Changing a nanobody against the CutA1 divalent ion tolerance protein

Target sequence: MTDLDPIFVNIPVPTREEGKQLCHQLLEKDLCGTAKLHDNVHLMWKEENKVQGDDINLMTLKTTRGKLANIHEFILKNHSWGTPCIEVVPILADLC

Starting nanobody (both chains are numbered sequentially): EVQLVESGGGLVQAGGSLRLSCVASGITSKLDHMAWYRQPPGNERDWVATIHGDGTNYADSVKGRFTVSRDNAKNTLYLQMNSLEPEDTATYYCWDHKNKIWGQGTLVTVSS

Structure prediction before any mutation:
């Protein structure tokens, strides 16, 4: 994977307001090319043999591999959860 | 029904202190995941501080000056604000993550 390879970065947030704040800041710092904020995401997981759920918002950033370390540092400093789960997805082709 | 009511806002000089309260009514369980946000005049709502379980987190701009706490017996969330700066001027809102509700806000004005 090279520094120019396109990636999606998925970051959960507790509120639409925080999501808008973080997306705006990331774009201002040139850490992503676009940011999408997905509202009303129902997150489900299994914990202690029971299915749990929570309603959250999800940020999806379209960016490049070379920016990932700076994105991670920004999120650790500015995200209300401190250390949210950050998921990185490679993009096979970006035809934009 | 669940409601959050903030209070304690007002006019304060730079360098001063203020304590905000957020009283939760209609809640039968303890306050578990609560946060403070603020909306400066003409701007979006920004995250300030969160309390969740045994932990707290703060925005960099308020670390060392603000302290979030709660009193579950009174169903009240607090924000102690010390060393206030004019940039802290905003309407402050509490957020209850479990119930997905906002309070109505309390205005804090910090004069220079």

All structures and changes in binding described here are computed predictions, not measurements.

Problem 1. Each variant carries swaps in the nanobody and is compared with the template, the best design so far. True or false: p.Thr50His, in the CDR2 loop, is predicted to favor binding.

Solution. False; predicted binding is about the same, so the template stands. Thr50 only grazes target Ser80. Histidine hydrogen-bonds to that residue's backbone and rests against both it and target Trp81, yet the added contact brings no clear gain.

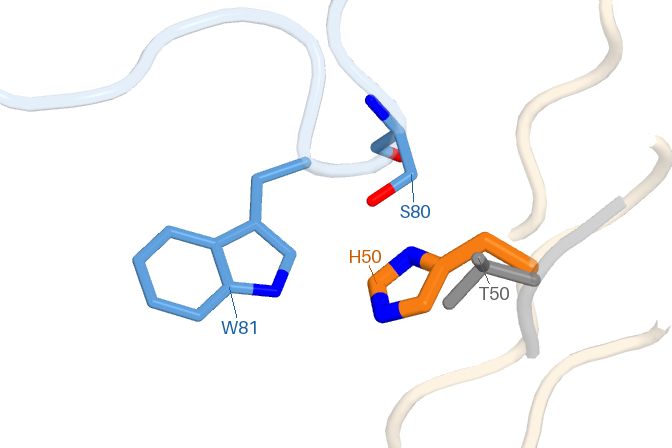
Close-up of p.Thr50His by target Ser80 and Trp81, with the old side chain gray, the new one orange and target residues blue. In every panel, a dashed line is a polar contact in that particular model; the discussion ignores those that don't recur across predictions.

Problem 2. Rate p.Thr50Ile for predicted binding: helps, hurts, or neutral?

Solution. It hurts badly and is dropped. Threonine's light touch on target Ser80 gives way to a complex that cannot be modelled reliably. Since the larger histidine is tolerated, size alone is an unlikely cause; a branched, wholly nonpolar side chain may sit poorly beside this polar loop.

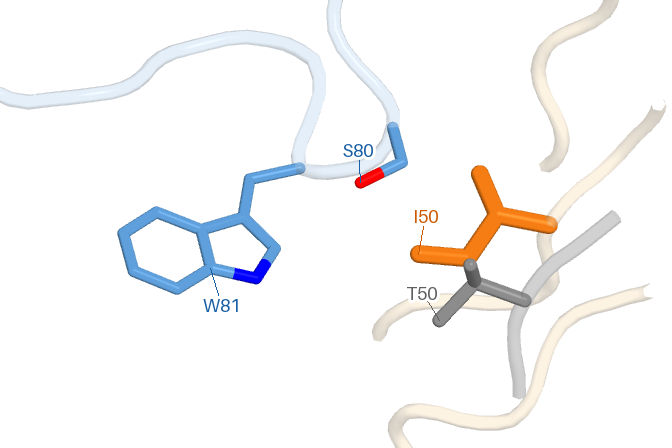
Close-up of p.Thr50Ile with target Ser80 and Trp81.

Problem 3. Would a variant with p.Thr50Val and, in CDR3, p.Lys100Pro be expected to bind less well than the template?

Solution. Yes, far less well, and neither swap is kept. No dependable pose emerges. In the template, Lys100 forms a salt bridge with target Asp54 and lies against target Asp55, hydrogen-bonding to its backbone. Proline offers neither a charge nor a hydrogen-bond donor, while valine removes the Thr50 hydroxyl near target Ser80. Either could be responsible.

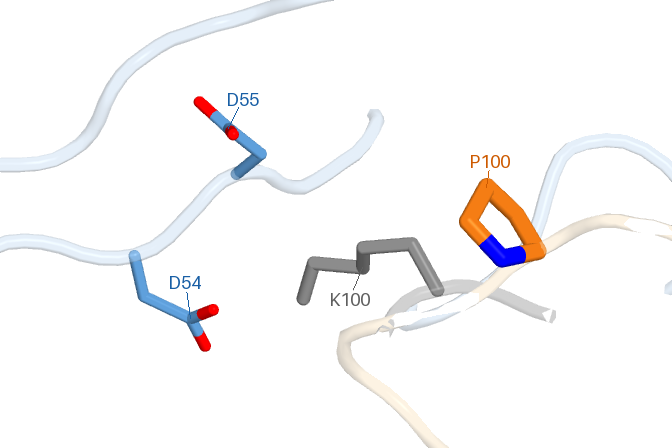
Close-up of p.Lys100Pro, laid onto the template's pose, with target Asp54 and Asp55.

Problem 4. Hypothetically, would p.Ala59Phe, in CDR2, make predicted binding worse or better?

Solution. Better, and this variant becomes the template. Ala59 has no lasting contact, whereas phenylalanine reaches Gln21, Gln25 and Asn78 on the target's helices. Nearby, the backbone of nanobody Asp60 gains a hydrogen bond to target Asn78, and nanobody Lys63 gains one to the backbone of target Lys77. The ring probably covers unused surface, enough to outweigh the loss of nanobody Tyr37's contact with target Glu18 and of Lys100's hydrogen bond to target Asp55.

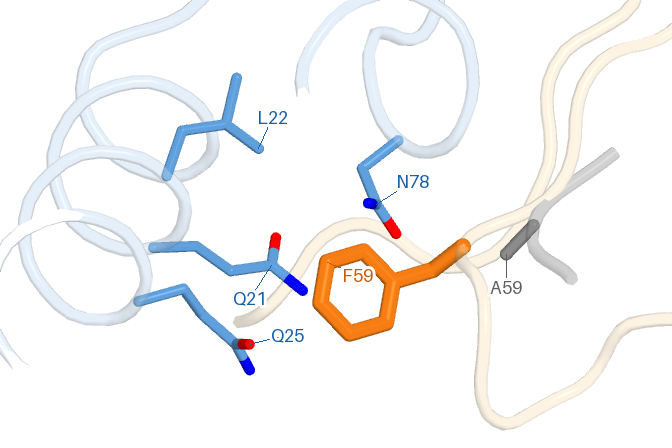
Close-up of p.Ala59Phe with target Gln21, Leu22, Gln25 and Asn78.

Problem 5. True or false: p.Thr50Ala with p.Tyr58Asn, both in CDR2, is predicted to favor binding.

Solution. True, by a wide margin, and both swaps enter the template. Ala50 settles against target Ser80, which threonine only brushed, and the nanobody's framework residue Trp47 gains a hydrogen bond to the backbone of target Asn78. Asn58, like the tyrosine before it, hardly meets target Lys77. A smaller residue at 50 may let the surfaces close together, but neither swap is tested alone.

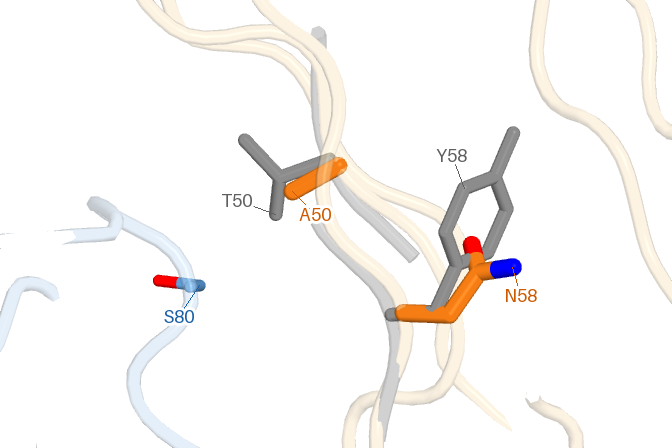
Close-up of p.Thr50Ala and p.Tyr58Asn with target Ser80.

Problem 6. Rate p.His52Thr in CDR2 together with p.Lys100Gly: is it expected to help, hurt, or be neutral?

Solution. It hurts greatly, so the template stays. The variant has no trustworthy pose. His52 had rested on target Trp81, and Lys100 had paired with target Asp54 while touching Asp55. Glycine removes that charge pairing and may loosen CDR3, though the loss of the histidine ring could also contribute.

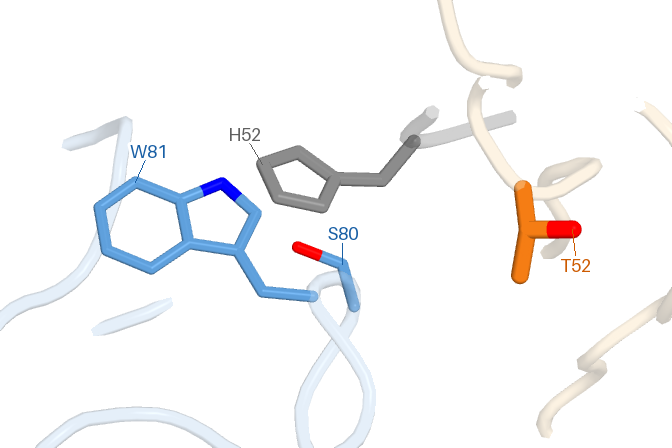
Close-up of p.His52Thr, laid onto the template's pose, with target Ser80 and Trp81.

Problem 7. Would the p.Ala50Asp variant be predicted to bind less well than the template?

Solution. Yes, much less well, and it is discarded. Alanine fits against target Ser80, but with aspartate the nanobody cannot be placed with any confidence. A negative charge enclosed here would probably shed water without finding a compensating partner.

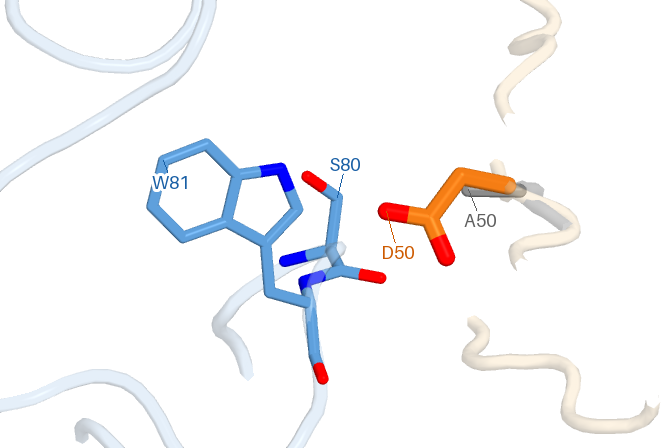
Close-up of p.Ala50Asp, laid onto the template's pose, with target Ser80 and Trp81.

Problem 8. Hypothetically, would p.His52Lys make the modelled binding worse or better?

Solution. Neither, and His52 stays. Lysine lies against target Trp81 just as histidine does. Its methylene chain can presumably cover the indole ring, so this contact does not seem to require an aromatic partner.

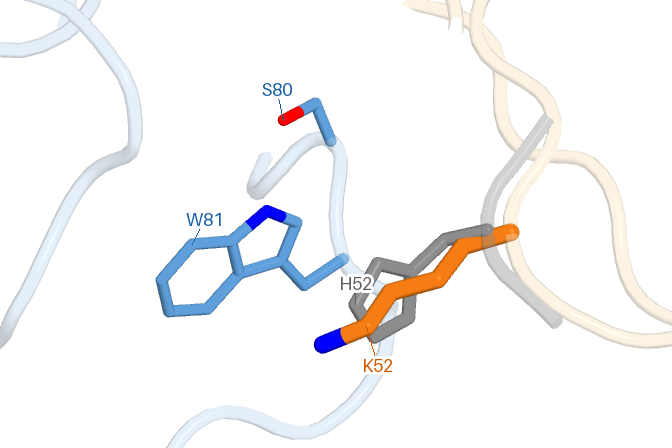
Close-up of p.His52Lys with target Ser80 and Trp81.

Problem 9. True or false: p.Asn57Asp with p.Phe59Ile, both in CDR2, is expected to favor binding.

Solution. False; it is expected to disfavor binding strongly, and is not kept. No credible pose is found. Asn57 had touched target Ser80 and hydrogen-bonded to its backbone, while Phe59 covered target Gln21, Gln25 and Asn78. Aspartate trades an amide donor for a negative charge, and isoleucine lacks the ring's broad face. Their effects cannot be separated.

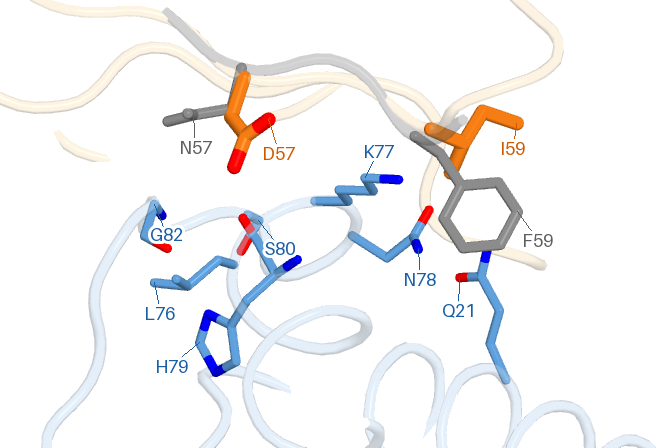
Close-up of p.Asn57Asp and p.Phe59Ile, laid onto the template's pose, with target residues including Gln21, Asn78 and Ser80.

Problem 10. Rate p.Met34Asn in CDR1, combined with p.Asn57His and p.Phe59Trp, for predicted binding: helps, hurts, or neutral?

Solution. It helps, and all three swaps join the template. Trp59 keeps phenylalanine's contacts and adds target Leu22. His57 gives up asparagine's backbone hydrogen bond but spreads across target Ser80, Trp81 and Gly82. Nanobody His33 also gains contact with target Pro14, Ser80 and Trp81. Position 34 has no persistent contact before or after. Broader coverage by the rings is a plausible explanation, although no single swap can claim the gain.

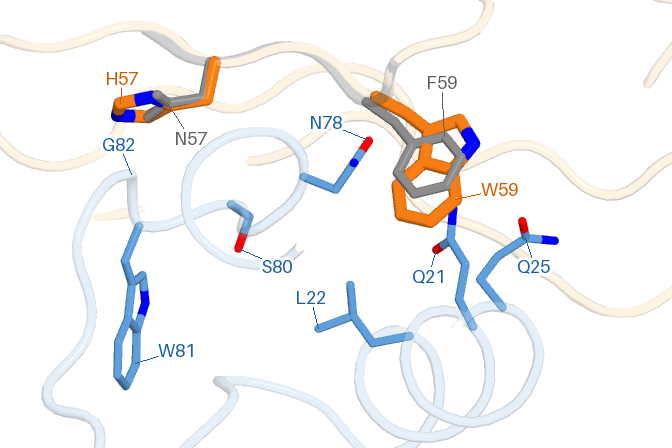
Close-up of p.Phe59Trp and p.Asn57His with target Gln21, Leu22, Gln25, Asn78, Ser80, Trp81 and Gly82.

Problem 11. Would a variant with p.Ala50Ile, p.His57Gly and p.Lys100Arg be expected to bind less well than the template?

Solution. Yes, far less well; the template is unchanged. The pose becomes unreliable. Isoleucine replaces the alanine against target Ser80, and glycine removes the ring covering target Ser80 to Gly82. Arginine retains the charge that lysine offers target Asp54. Because Ile50 already fared badly alone, this says little about arginine.

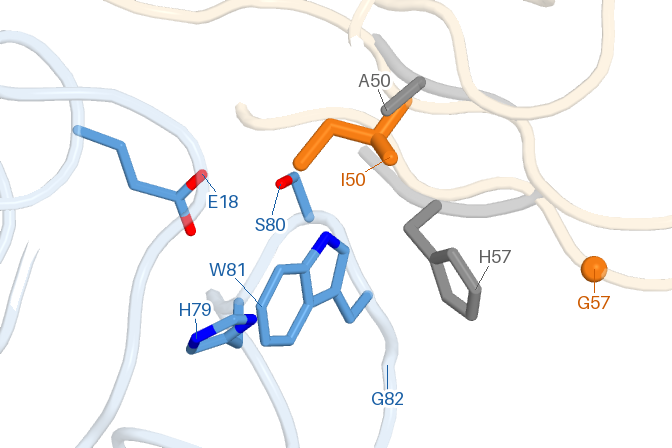
Close-up of p.His57Gly and p.Ala50Ile, laid onto the template's pose, with target Glu18 and His79 to Gly82.

Problem 12. Hypothetically, would p.Trp59Ala make predicted binding worse or better?

Solution. Much worse, so Trp59 stays. Alanine holds none of tryptophan's contacts with target Gln21, Leu22, Gln25 and Asn78. Elsewhere in the nanobody, His33 leaves target Ser80, Trp47 stops packing against target Gln21, and Asp60 loses its hydrogen bond to target Asn78. Nanobody Arg45 picks up target Glu17, but this does not compensate. The large ring appears to steady its neighbors as well as cover the helices.

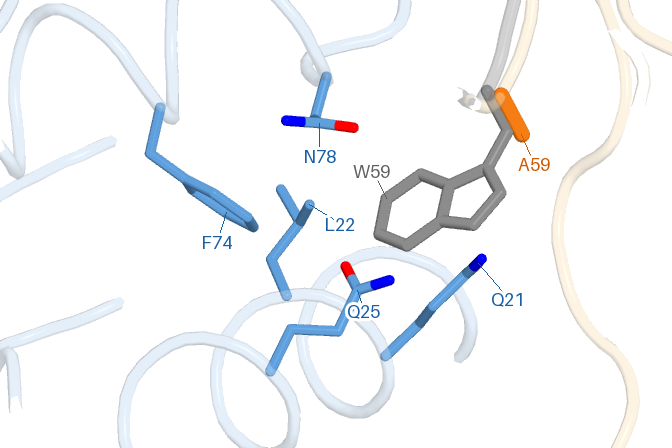
Close-up of p.Trp59Ala with target Gln21, Leu22, Gln25, Phe74 and Asn78.

Problem 13. True or false: p.His52Met with p.His97Ile, the latter in CDR3, is predicted to favor binding.

Solution. False; predicted binding falls sharply, and both swaps are dropped. The variant lacks a convincing pose. His52 had lain against target Trp81, while His97 touched target Pro14 and hydrogen-bonded to target Asp54. An isoleucine side chain cannot make that bond. Since position 52 accepts lysine, position 97 is the likelier cause, though this is unproven.

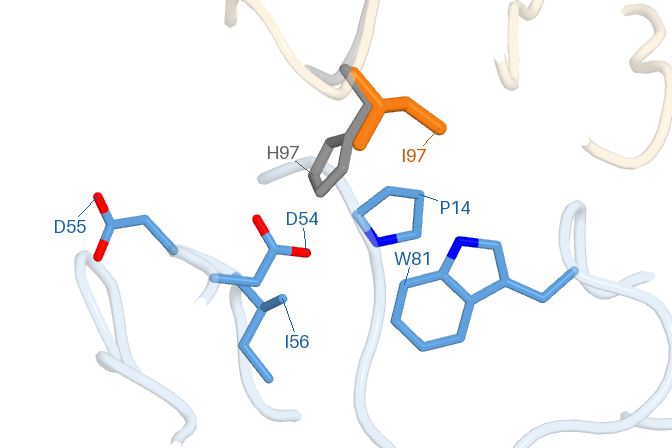
Close-up of p.His97Ile, laid onto the template's pose, with target Pro14, Asp54, Asp55, Ile56 and Trp81.

Problem 14. Rate p.Asn58Leu: is it expected to help, hurt, or be neutral?

Solution. It is about neutral, and Asn58 remains. Both asparagine and leucine only skim target Lys77, so exchanging a polar side chain for a nonpolar one of similar size seems to matter little.

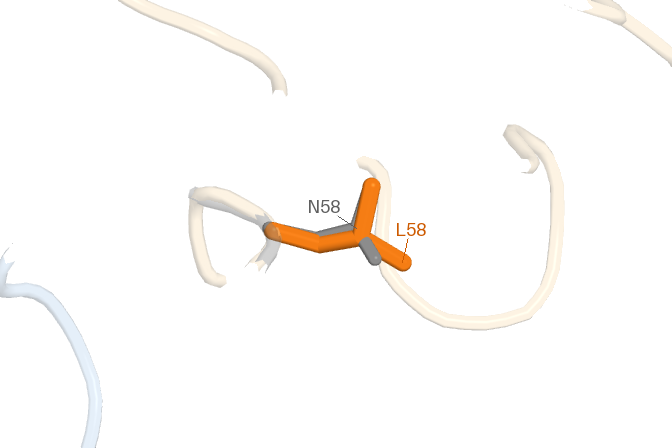
Close-up of p.Asn58Leu, with no target residue near enough to be drawn.

Problem 15. Would the p.Asn58Arg variant be predicted to bind less well than the template?

Solution. Yes, by a large margin, and it is set aside. No reliable pose remains. Asparagine's faint contact with target Lys77 does not explain so large a loss. Repulsion between arginine and that lysine is possible, but only a guess.

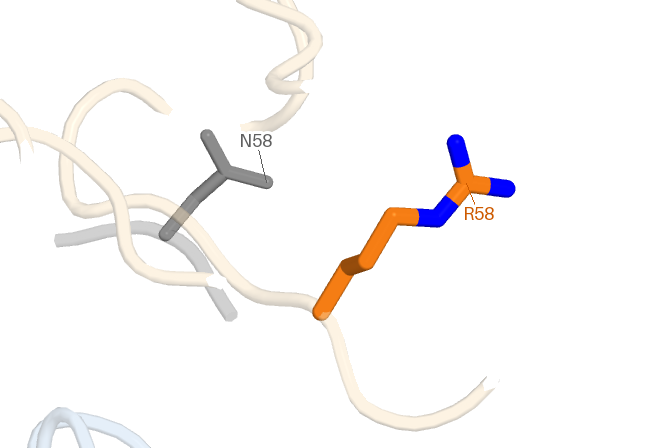
Close-up of p.Asn58Arg, laid onto the template's pose, with no target residue near enough to be drawn.

Problem 16. Hypothetically, would p.His57Asn with p.Trp59Ala make the modelled binding worse or better?

Solution. Far worse, and the template holds. Asn57 hydrogen-bonds to the backbone of target Lys77 and His79, in place of histidine's coverage of target Ser80 to Gly82. Ala59 only brushes target Gln21 and Asn78. Nanobody Asp46 and Trp47 no longer pack against target Gln21, and Trp47 loses its hydrogen bond to target Asn78. Removing Trp59 is very costly by itself, and the new hydrogen bonds do not rescue it.

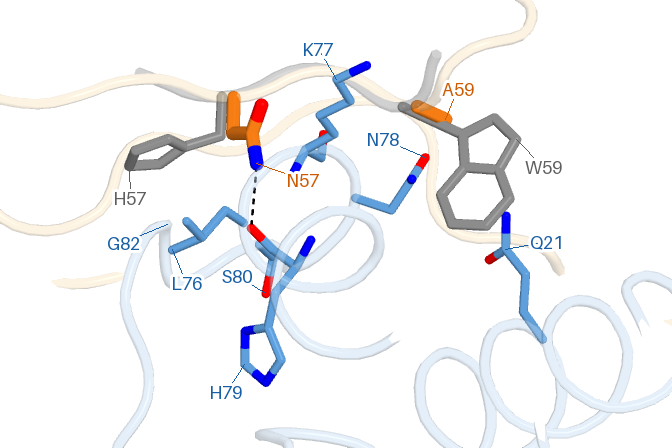
Close-up of p.His57Asn and p.Trp59Ala with target residues including Gln21, Lys77, Asn78, His79 and Ser80.

Problem 17. True or false: p.His33Gln in CDR1, together with p.His52Val, is expected to favor binding.

Solution. False; predicted binding hardly changes, and neither swap is adopted. Val52 keeps the contact with target Trp81. Gln33 only grazes that tryptophan, whereas His33 meets target Pro14, Ser80 and Trp81. Those histidine contacts appear dispensable, unless valine offsets their loss.

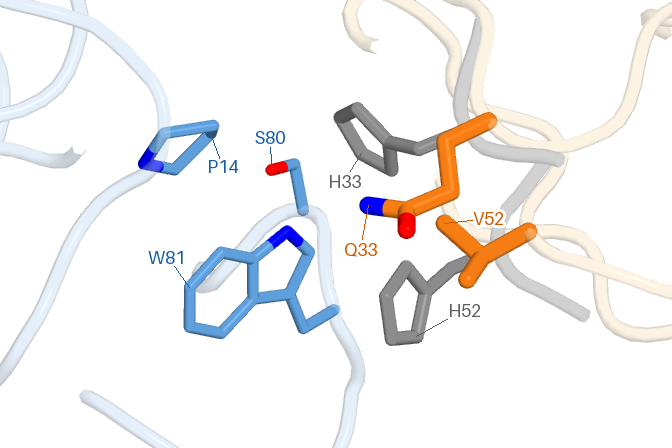
Close-up of p.His33Gln and p.His52Val with target Pro14, Ser80 and Trp81.

The best design overall is the variant from Problem 10, which differs from the start by p.Met34Asn, p.Thr50Ala, p.Asn57His, p.Tyr58Asn and p.Ala59Trp. It is predicted to bind far better than the starting nanobody, and its interface is modelled with confidence.

Final sequence: EVQLVESGGGLVQAGGSLRLSCVASGITSKLDHNAWYRQPPGNERDWVAAIHGDGTHNWDSVKGRFTVSRDNAKNTLYLQMNSLEPEDTATYYCWDHKNKIWGQGTLVTVSS

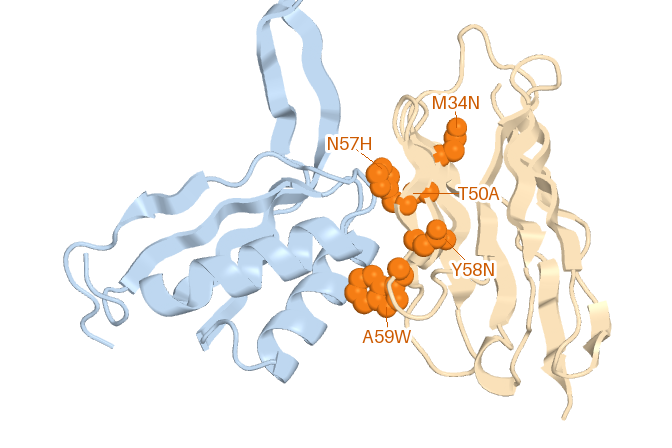
The whole final complex, with the target pale blue, the nanobody pale orange and the side chains that differ from the start as orange spheres.

Against this target, the predictions most clearly favor a large aromatic residue at nanobody position 59, covering target Gln21, Leu22, Gln25 and Asn78. Along the target's Ser80 to Gly82 loop, they favor alanine at 50 and histidine at 57, although each arrives with other swaps. Position 52, against target Trp81, is more permissive, accepting histidine, lysine or, alongside Gln33, valine.

The favored designs also keep His97 and Lys100 as hydrogen-bonding and positively charged partners for target Asp54, though neither is changed alone. Framework residues supply much of the remaining interface: Trp47 lies between target Glu18, Gln21 and Asn78 to Ser80, Tyr37 hydrogen-bonds to target Thr15, and Glu44 pairs with target Lys20. These are never swapped, so their importance is inferred from contacts only.

The predictions argue against isoleucine or aspartate at 50, arginine at 58 and a return to alanine at 59. They favor covering the target's helices with a broad ring while leaving a small, uncharged side chain beside target Ser80.